User: A methionine on a helix marks the site where a nanobody meets its target, a disease resistance protein from Solanoideae.

The target sequence is: MMVLLDSRLTEDPMPILGMLTNLRNLKFFRAYEGKEITCSDNSFSQLEILRLDCLENLERWHLATSAMPHIKGFAIHRCPKLKEIPERMKEVKITPFR

The starting nanobody is: EVQLVESGGGLVQPGRSLTLSCAASGFTVSDYIMGWYRQAPGKQRELVAAIYDDLTYYIDSVRGRFTISRDNAKNSIYLQMNSLRPEDTALYYCARYVVSARRSYLGTYWGQGTQVTVSS

Folding the sequences together gives this model.
Amino acid sequence: MMVLLDSRLTEDPMPILGMLTNLRNLKFFRAYEGKEITCSDNSFSQLEILRLDCLENLERWHLATSAMPHIKGFAIHRCPKLKEIPERMKEVKITPFR
Amino acid sequence: EVQLVESGGGLVQPGRSLTLSCAASGFTVSDYIMGWYRQAPGKQRELVAAIYDDLTYYIDSVRGRFTISRDNAKNSIYLQMNSLRPEDTALYYCARYVVSARRSYLGTYWGQGTQVTVSS
């Protein structure tokens, strides 16, 4: 489980975090101040649960077809500028947000 | 002591190539996510490329032109930069990521940088 809490990163952390082959659970809370996140091909190979909270400036999420191949649960709260999540994520089972 | 020493920068004409090198000491490069960042005057530092295991990442503006590589025997990473453009002009930094899922930590060590200037 990795939780980025109040990190307020200015650079997209997803290209780096997506290289972590043992990362199964990821939660962001006020972790990133940018407008865009990118999940590249073959990234997040073992990720099962993703929670996004309070990414106030996030507008775009680019999710490659081969990213997050084992994703099982997703939650998103308080991301007011993100108009639409990637189509694949709409079909992922909603997990309790904690 | 962790040290990252970049080299290989210089002044080159558009369309030419450069190879940047980063010699690491105090740790083994294959154990970490390693990357190249750049910072142009008046701009924020941006990730250019990263490598870990057999995975690589590139930003769109350099994909197909730049290649990151690792030589474990020399404990070094490289950035091969082909088809250089004036917009590639920047101070280029080698970076080591420190990532701990258990401690929920993402941090970065930086080298001092090597300047790349692409101009006619």

How do the two fit together?

Expert: Every structure here, and every gain, loss or tie in binding, is a computational estimate rather than a measurement. Numbering runs sequentially along each chain, with no antibody scheme.

That methionine, target M19, meets binder I33 in CDR1 and A50, Y52 and L55 in CDR2. The binder's CDR3 lies against target M2, V3, I16 and L20, while its framework Y37 hydrogen-bonds to target E11. Each variant is compared with its parent, the best design so far.

User: Binder I51, in CDR2, only grazes target M19. Does the I51E variant gain or lose predicted affinity?

Expert: Neither; predicted affinity is conserved. Glutamate is just as marginal to M19, which may be why its charge is tolerated. The parent stays, as it does after any tie.

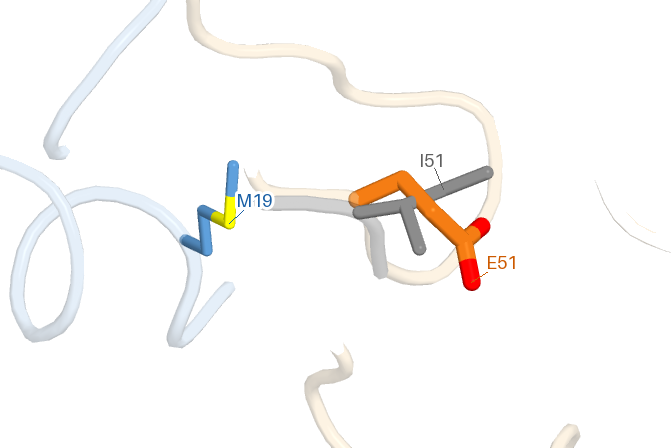
Binder I51E beside target M19, with the old side chain gray, the new one orange and target residues blue. Each close-up shows one of several predicted models, with close polar atoms joined by dashes; the text goes by what most predictions agree on, which may be fewer bonds.

User: Binder T56, also in CDR2, skims target M19. Is modelled binding preserved, improved or reduced following T56Y?

Expert: Preserved. The ring hardly reaches M19, and a new contact between binder L47 and target P15 brings no clear benefit.

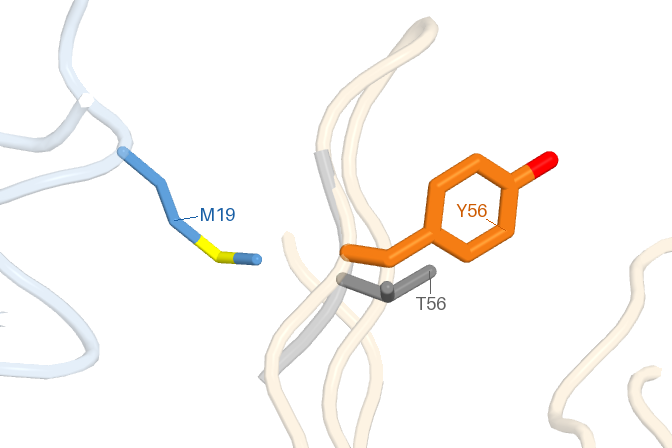
Binder T56Y beside target M19.

User: In CDR3, binder Y97 rests on target I16, and A101 brushes target M1, M2 and L23. True or false: Y97H/A101I strengthens predicted binding.

Expert: True, predicted binding improves, and this variant becomes the parent. H97 keeps the I16 contact, while I101 settles against target L20, N22 and L23. Binder L47 gains target P15, and binder Y37 loses its hydrogen bond to E11. Isoleucine plausibly fills a leucine-rich patch that alanine is too short to cover, but the two changes come together, so neither can take the credit.

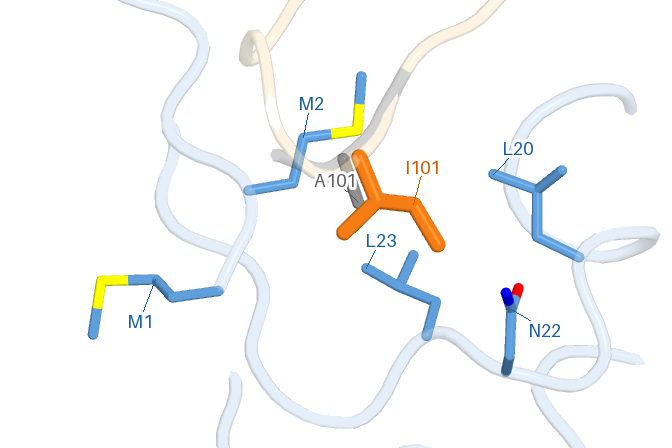
Binder A101I with target M1, M2, L20, N22 and L23.

User: Binder S104, in CDR3, touches target V3 and hydrogen-bonds to its backbone. Classify the computed effect of S104N on binding as increased, decreased or unchanged.

Expert: Unchanged. Asparagine keeps both interactions, so its small polar side chain seems able to stand in for serine. Binder I101 also picks up target M2.

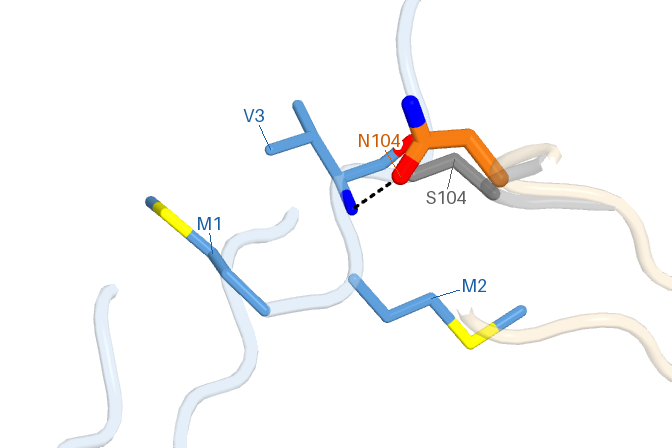
Binder S104N with target M1, M2 and V3.

User: Binder V99, in CDR3, leans on target L20. Does V99I gain or lose predicted affinity?

Expert: Neither; it is conserved. Isoleucine offers L20 a similar branched, nonpolar surface, and the loss of binder Y52's contact with target M19 has no evident cost.

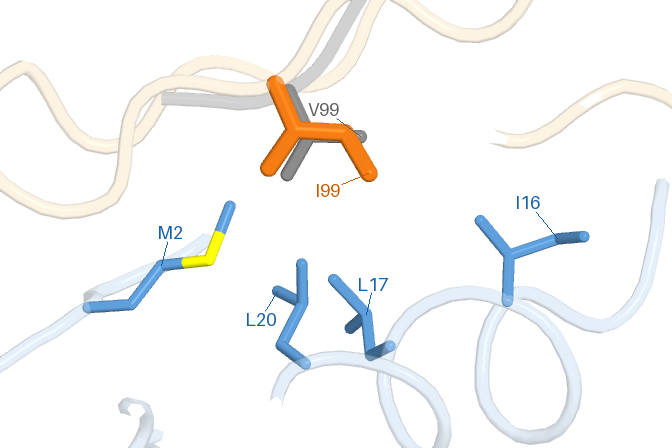
Binder V99I with target M2, I16, L17 and L20.

User: Binder Y52, in CDR2, lies against target M19. Is modelled binding preserved, improved or reduced following Y52R?

Expert: Improved, and Y52R joins the parent. Arginine still lies along M19 and also hydrogen-bonds to its backbone, although binder L55 loses its close contact there. The likely advantage is that arginine combines a nonpolar stem, suited to methionine, with a tip that can donate to a backbone carbonyl.

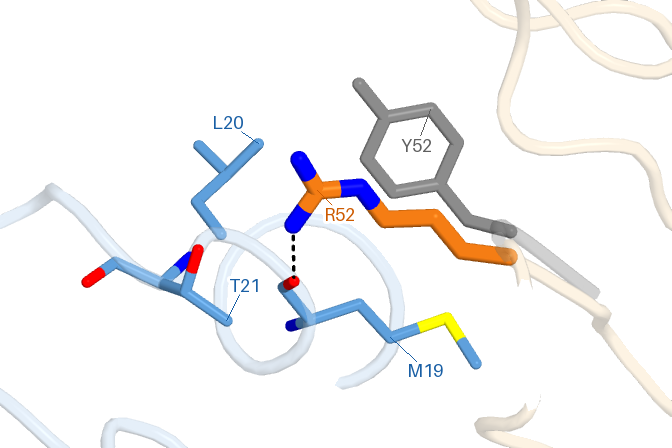
Binder Y52R with target M19, L20 and T21.

User: Binder T56 skims target M19, and S104 bonds to the target's V3 backbone. True or false: T56V/S104T strengthens predicted binding.

Expert: False; predicted binding gets much weaker. V56 remains peripheral, and T104 touches target V3 and L4 without the hydrogen bond. Binder W110 loses target E11, though L55 and I101 add contacts. Threonine's branch may misalign its hydroxyl, but that change is not isolated here.

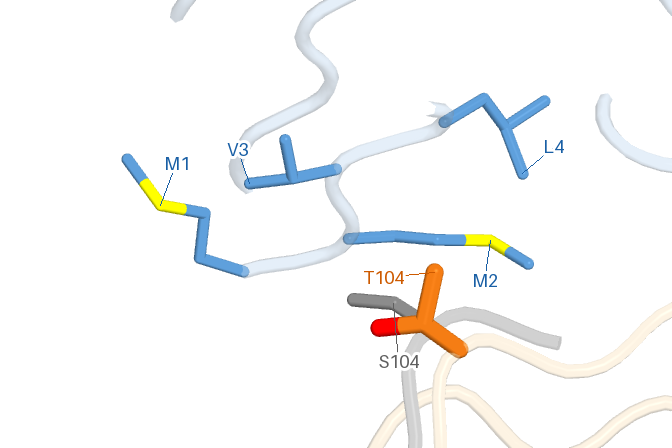
Binder S104T with target M1, M2, V3 and L4.

User: S104M replaces that same hydrogen-bonding serine by itself. Is computed binding increased, decreased or unchanged?

Expert: Decreased, sharply. Methionine touches target V3 but forms no hydrogen bond, and new contacts from binder V99 and I101 to target M2 do not compensate. This suggests that the bond matters more than added nonpolar bulk.

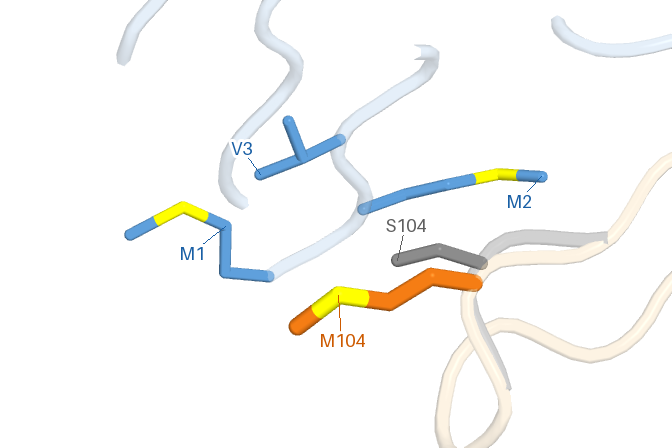
Binder S104M with target M1, M2 and V3.

User: Binder H97 rests on target I16, and S104 holds target V3. Does H97E/S104G gain or lose affinity in the prediction?

Expert: It loses predicted affinity. E97 still meets I16, but glycine has no side chain to bond with V3. Binder L106 and W110 lose target L17 and E11, respectively, while L55 and I101 add contacts. The missing bond, a looser loop or a charge beside nonpolar I16 could each contribute.

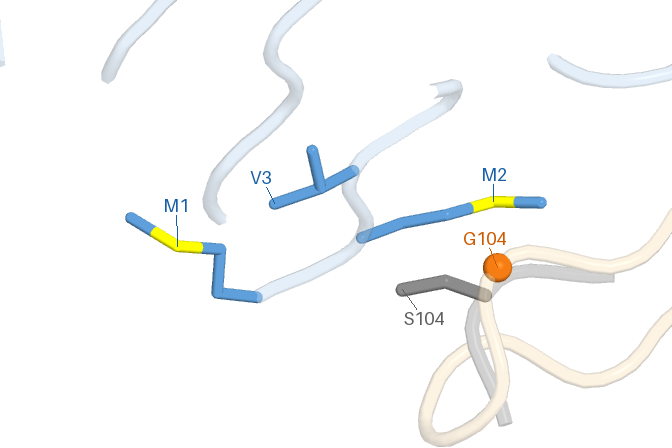
Binder S104G with target M1, M2 and V3.

User: Binder I33 contacts target I16 and M19, and V99 contacts target L20. Is modelled binding preserved, improved or reduced following I33A/V99Y?

Expert: Reduced. A33 scarcely reaches the helix. Y99 keeps L20, but binder I101 shifts from L20 toward target M2, and binder L106 and W110 lose target P13 and E11. A gap left by alanine and crowding by tyrosine are both plausible causes.

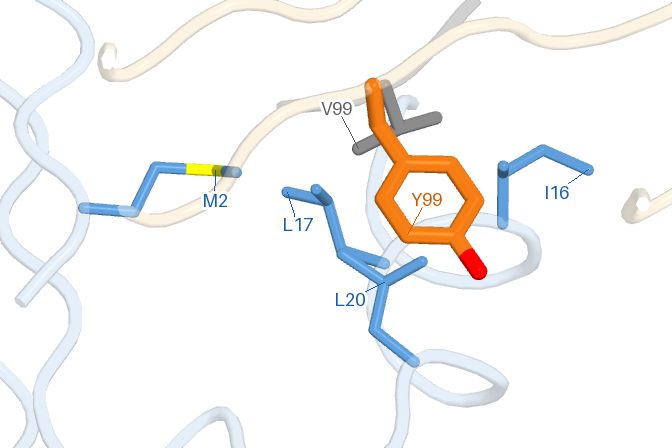
Binder V99Y with target M2, I16, L17 and L20.

User: Binder I101 covers target L20, N22 and L23, while S104 bonds to target V3. True or false: I101N/S104D strengthens predicted binding.

Expert: False; predicted binding is far weaker. N101 has no stable contact. D104 bonds to V3 through its own backbone and also to the backbone of target L5, while binder R45 loses its salt bridge to target E11. The new bonds apparently cannot offset the lost packing and charge pairing, though the blame cannot be divided between the changes.

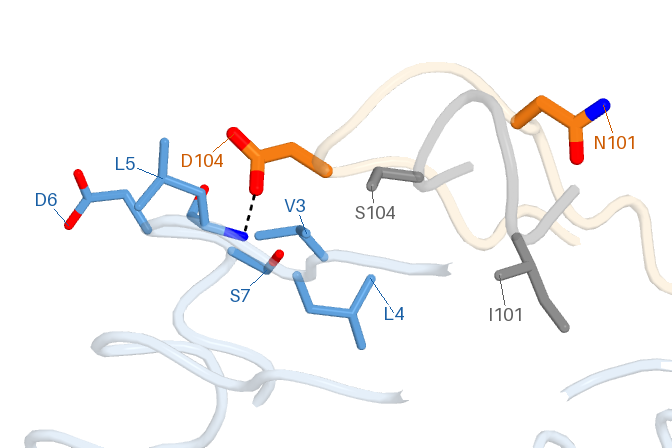
Binder I101N/S104D, with the old binder overlaid on the new pose, beside target V3, L4, L5, D6 and S7.

User: Binder L106, in CDR3, touches target P13 and L17. Classify the computed effect of L106Y on binding as increased, decreased or unchanged.

Expert: Increased, so L106Y is carried forward. Tyrosine keeps both contacts and adds target L4, L9 and I16. Its broad ring probably fills the nonpolar space between the target's strand and helix more completely than leucine does.

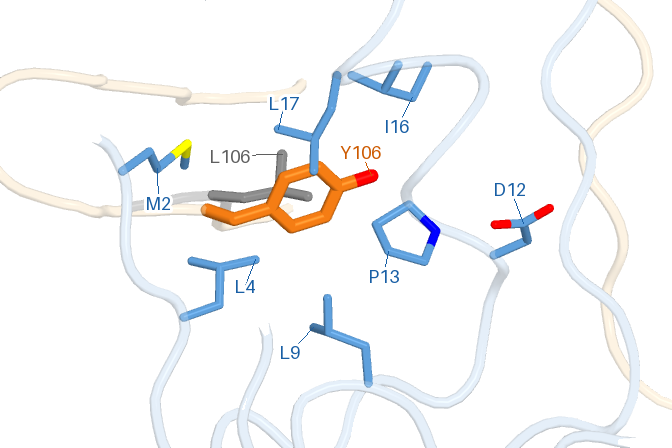
Binder L106Y with target L4, L9, P13, I16 and L17.

User: Binder S104 bonds to target V3, and its neighbour Y105 grazes target M2. Does S104I/Y105W gain or lose predicted affinity?

Expert: It loses a great deal. I104 touches V3 without a hydrogen bond, W105 stays marginal, and binder Y106 loses target L4. The resemblance to S104M points to the missing bond, although tryptophan may contribute.

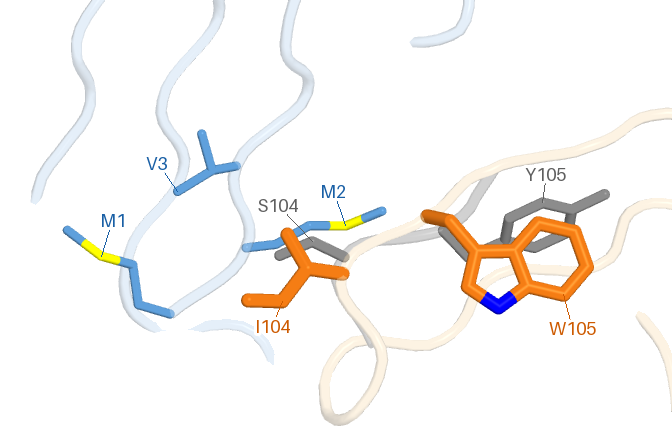
Binder S104I/Y105W with target M1, M2 and V3.

User: Binder Y57, in CDR2, sits against target P15 and S40. Is modelled binding preserved, improved or reduced following Y57H?

Expert: Preserved. Histidine keeps P15 and hydrogen-bonds to S40. That bond may do little more than replace bonds to water.

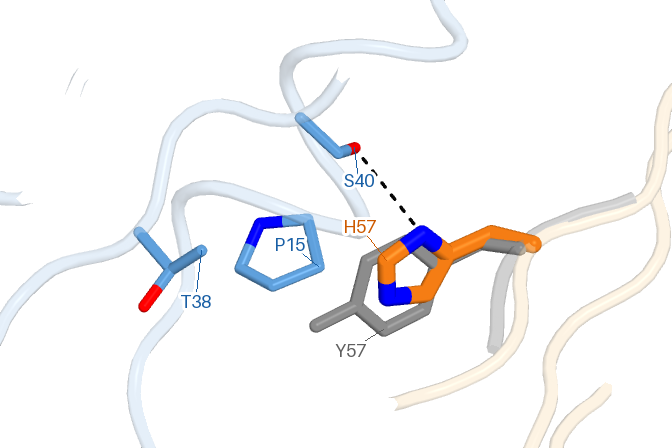
Binder Y57H with target P15, T38 and S40.

User: True or false: Y57L, which removes that ring from target P15 and S40, strengthens predicted binding.

Expert: False; predicted binding is essentially unchanged. Leucine trades S40 for target M19. All three side chains tried here cover P15, which may be all this position needs.

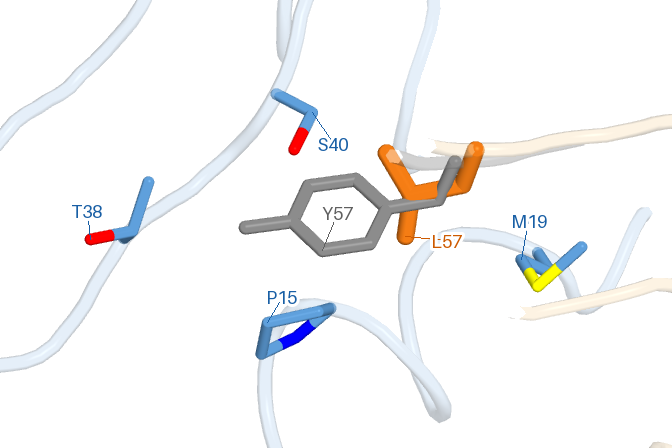
Binder Y57L with target P15, M19, T38 and S40.

User: In the parent, CDR2 residue L55 only brushes target M19 and T21. Classify the computed effect of L55Y on binding.

Expert: Unchanged. Tyrosine makes only glancing contact with M19, so its extra bulk seems to go unused.

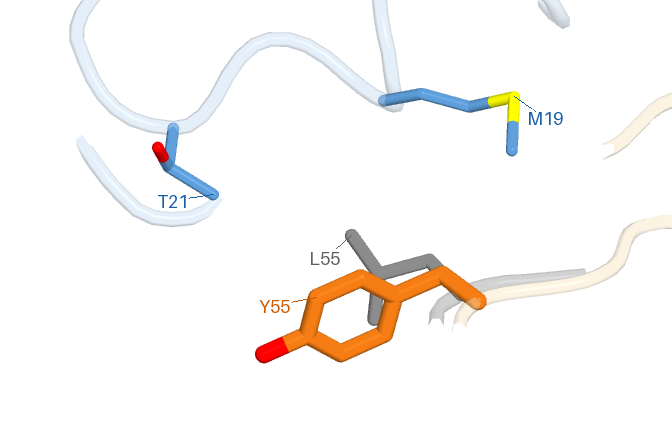
Binder L55Y with target M19 and T21.

User: With Y106 in the parent, binder S104 still bonds to target V3. Does S104N gain or lose predicted affinity in this setting?

Expert: Neither; predicted affinity is conserved. Asparagine again keeps the contact and the backbone bond, supporting the idea that the interaction matters more than serine itself. The parent retains S104.

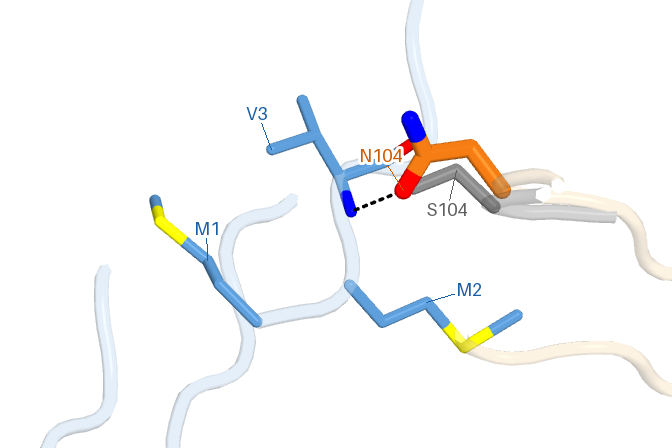
Binder S104N with target M1, M2 and V3.

User: Binder R52 lies along target M19 and bonds to its backbone. Is modelled binding preserved, improved or reduced following the reversion R52Y?

Expert: Greatly reduced, so R52 stays. Tyrosine touches M19 without the bond, and added contacts from binder I33 to target L20 and binder L55 to M19 do not rescue it. Both directions of this swap suggest that the backbone bond is valuable.

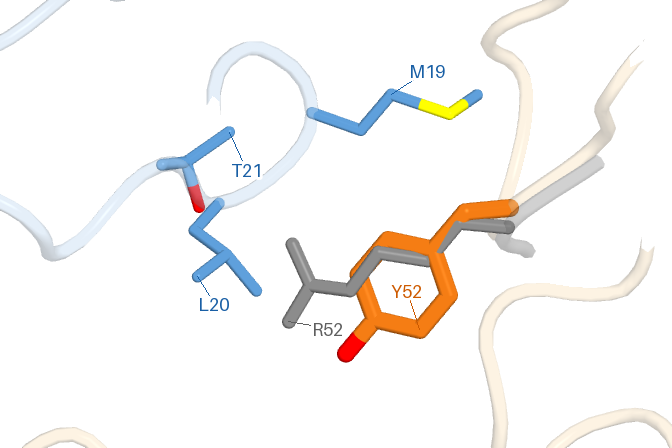
Binder R52Y with target M19, L20 and T21.

User: Binder S100, in CDR3, hardly reaches target M2. True or false: S100R strengthens predicted binding.

Expert: False; predicted binding stays about the same. Arginine is equally peripheral and appears to find no partner for its charge.

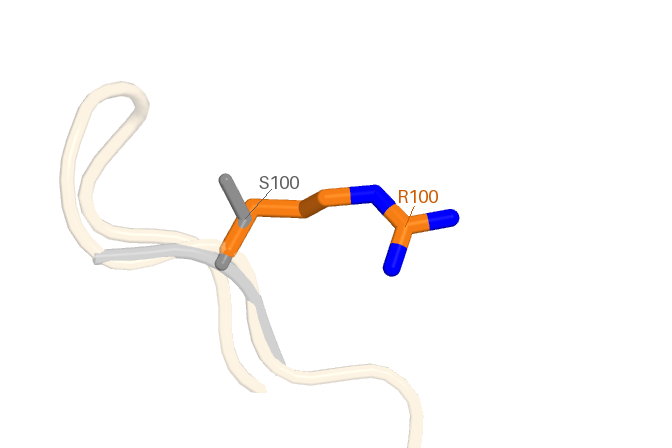
Binder S100R, with no target residue near enough to draw.

User: Which design comes out best overall?

Expert: The one carrying Y52R/Y97H/A101I/L106Y. It is predicted to bind far better than the starting nanobody, and its interface is modelled with confidence.

Its sequence is: EVQLVESGGGLVQPGRSLTLSCAASGFTVSDYIMGWYRQAPGKQRELVAAIRDDLTYYIDSVRGRFTISRDNAKNSIYLQMNSLRPEDTALYYCARHVVSIRRSYYGTYWGQGTQVTVSS

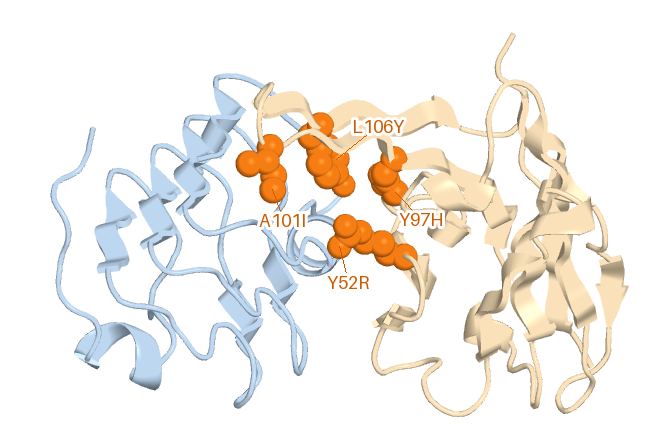
The whole final complex, with the target pale blue, the binder pale orange and side chains that differ from the start as orange spheres.

User: What does this target want from a binder?

Expert: The predictions favor broad nonpolar coverage of the target's helix and nearby leucines, secured by hydrogen bonds to its backbone. For those bonds, they favor arginine at binder position 52, reaching target M19, and serine or asparagine at 104, reaching target V3.

For coverage, they favor tyrosine at binder 106, spanning target L4, L9, P13, I16 and L17. Branched nonpolar side chains suit binder 33, 99 and 101, alongside histidine at 97, though that evidence comes mostly from paired changes. Framework Y37, R45 and W110 surround target E11, with R45 supplying a salt bridge. Binder 51, 55, 56, 57 and 100 tolerate the single changes tried but gain nothing clear.

The predictions argue most strongly against giving up either side-chain bond to the target's backbone, even for extra packing. More tentatively, they argue against shrinking binder I33, putting a large ring at 99, or placing acidic or polar side chains at 97 and 101, respectively, where the target surface is largely nonpolar.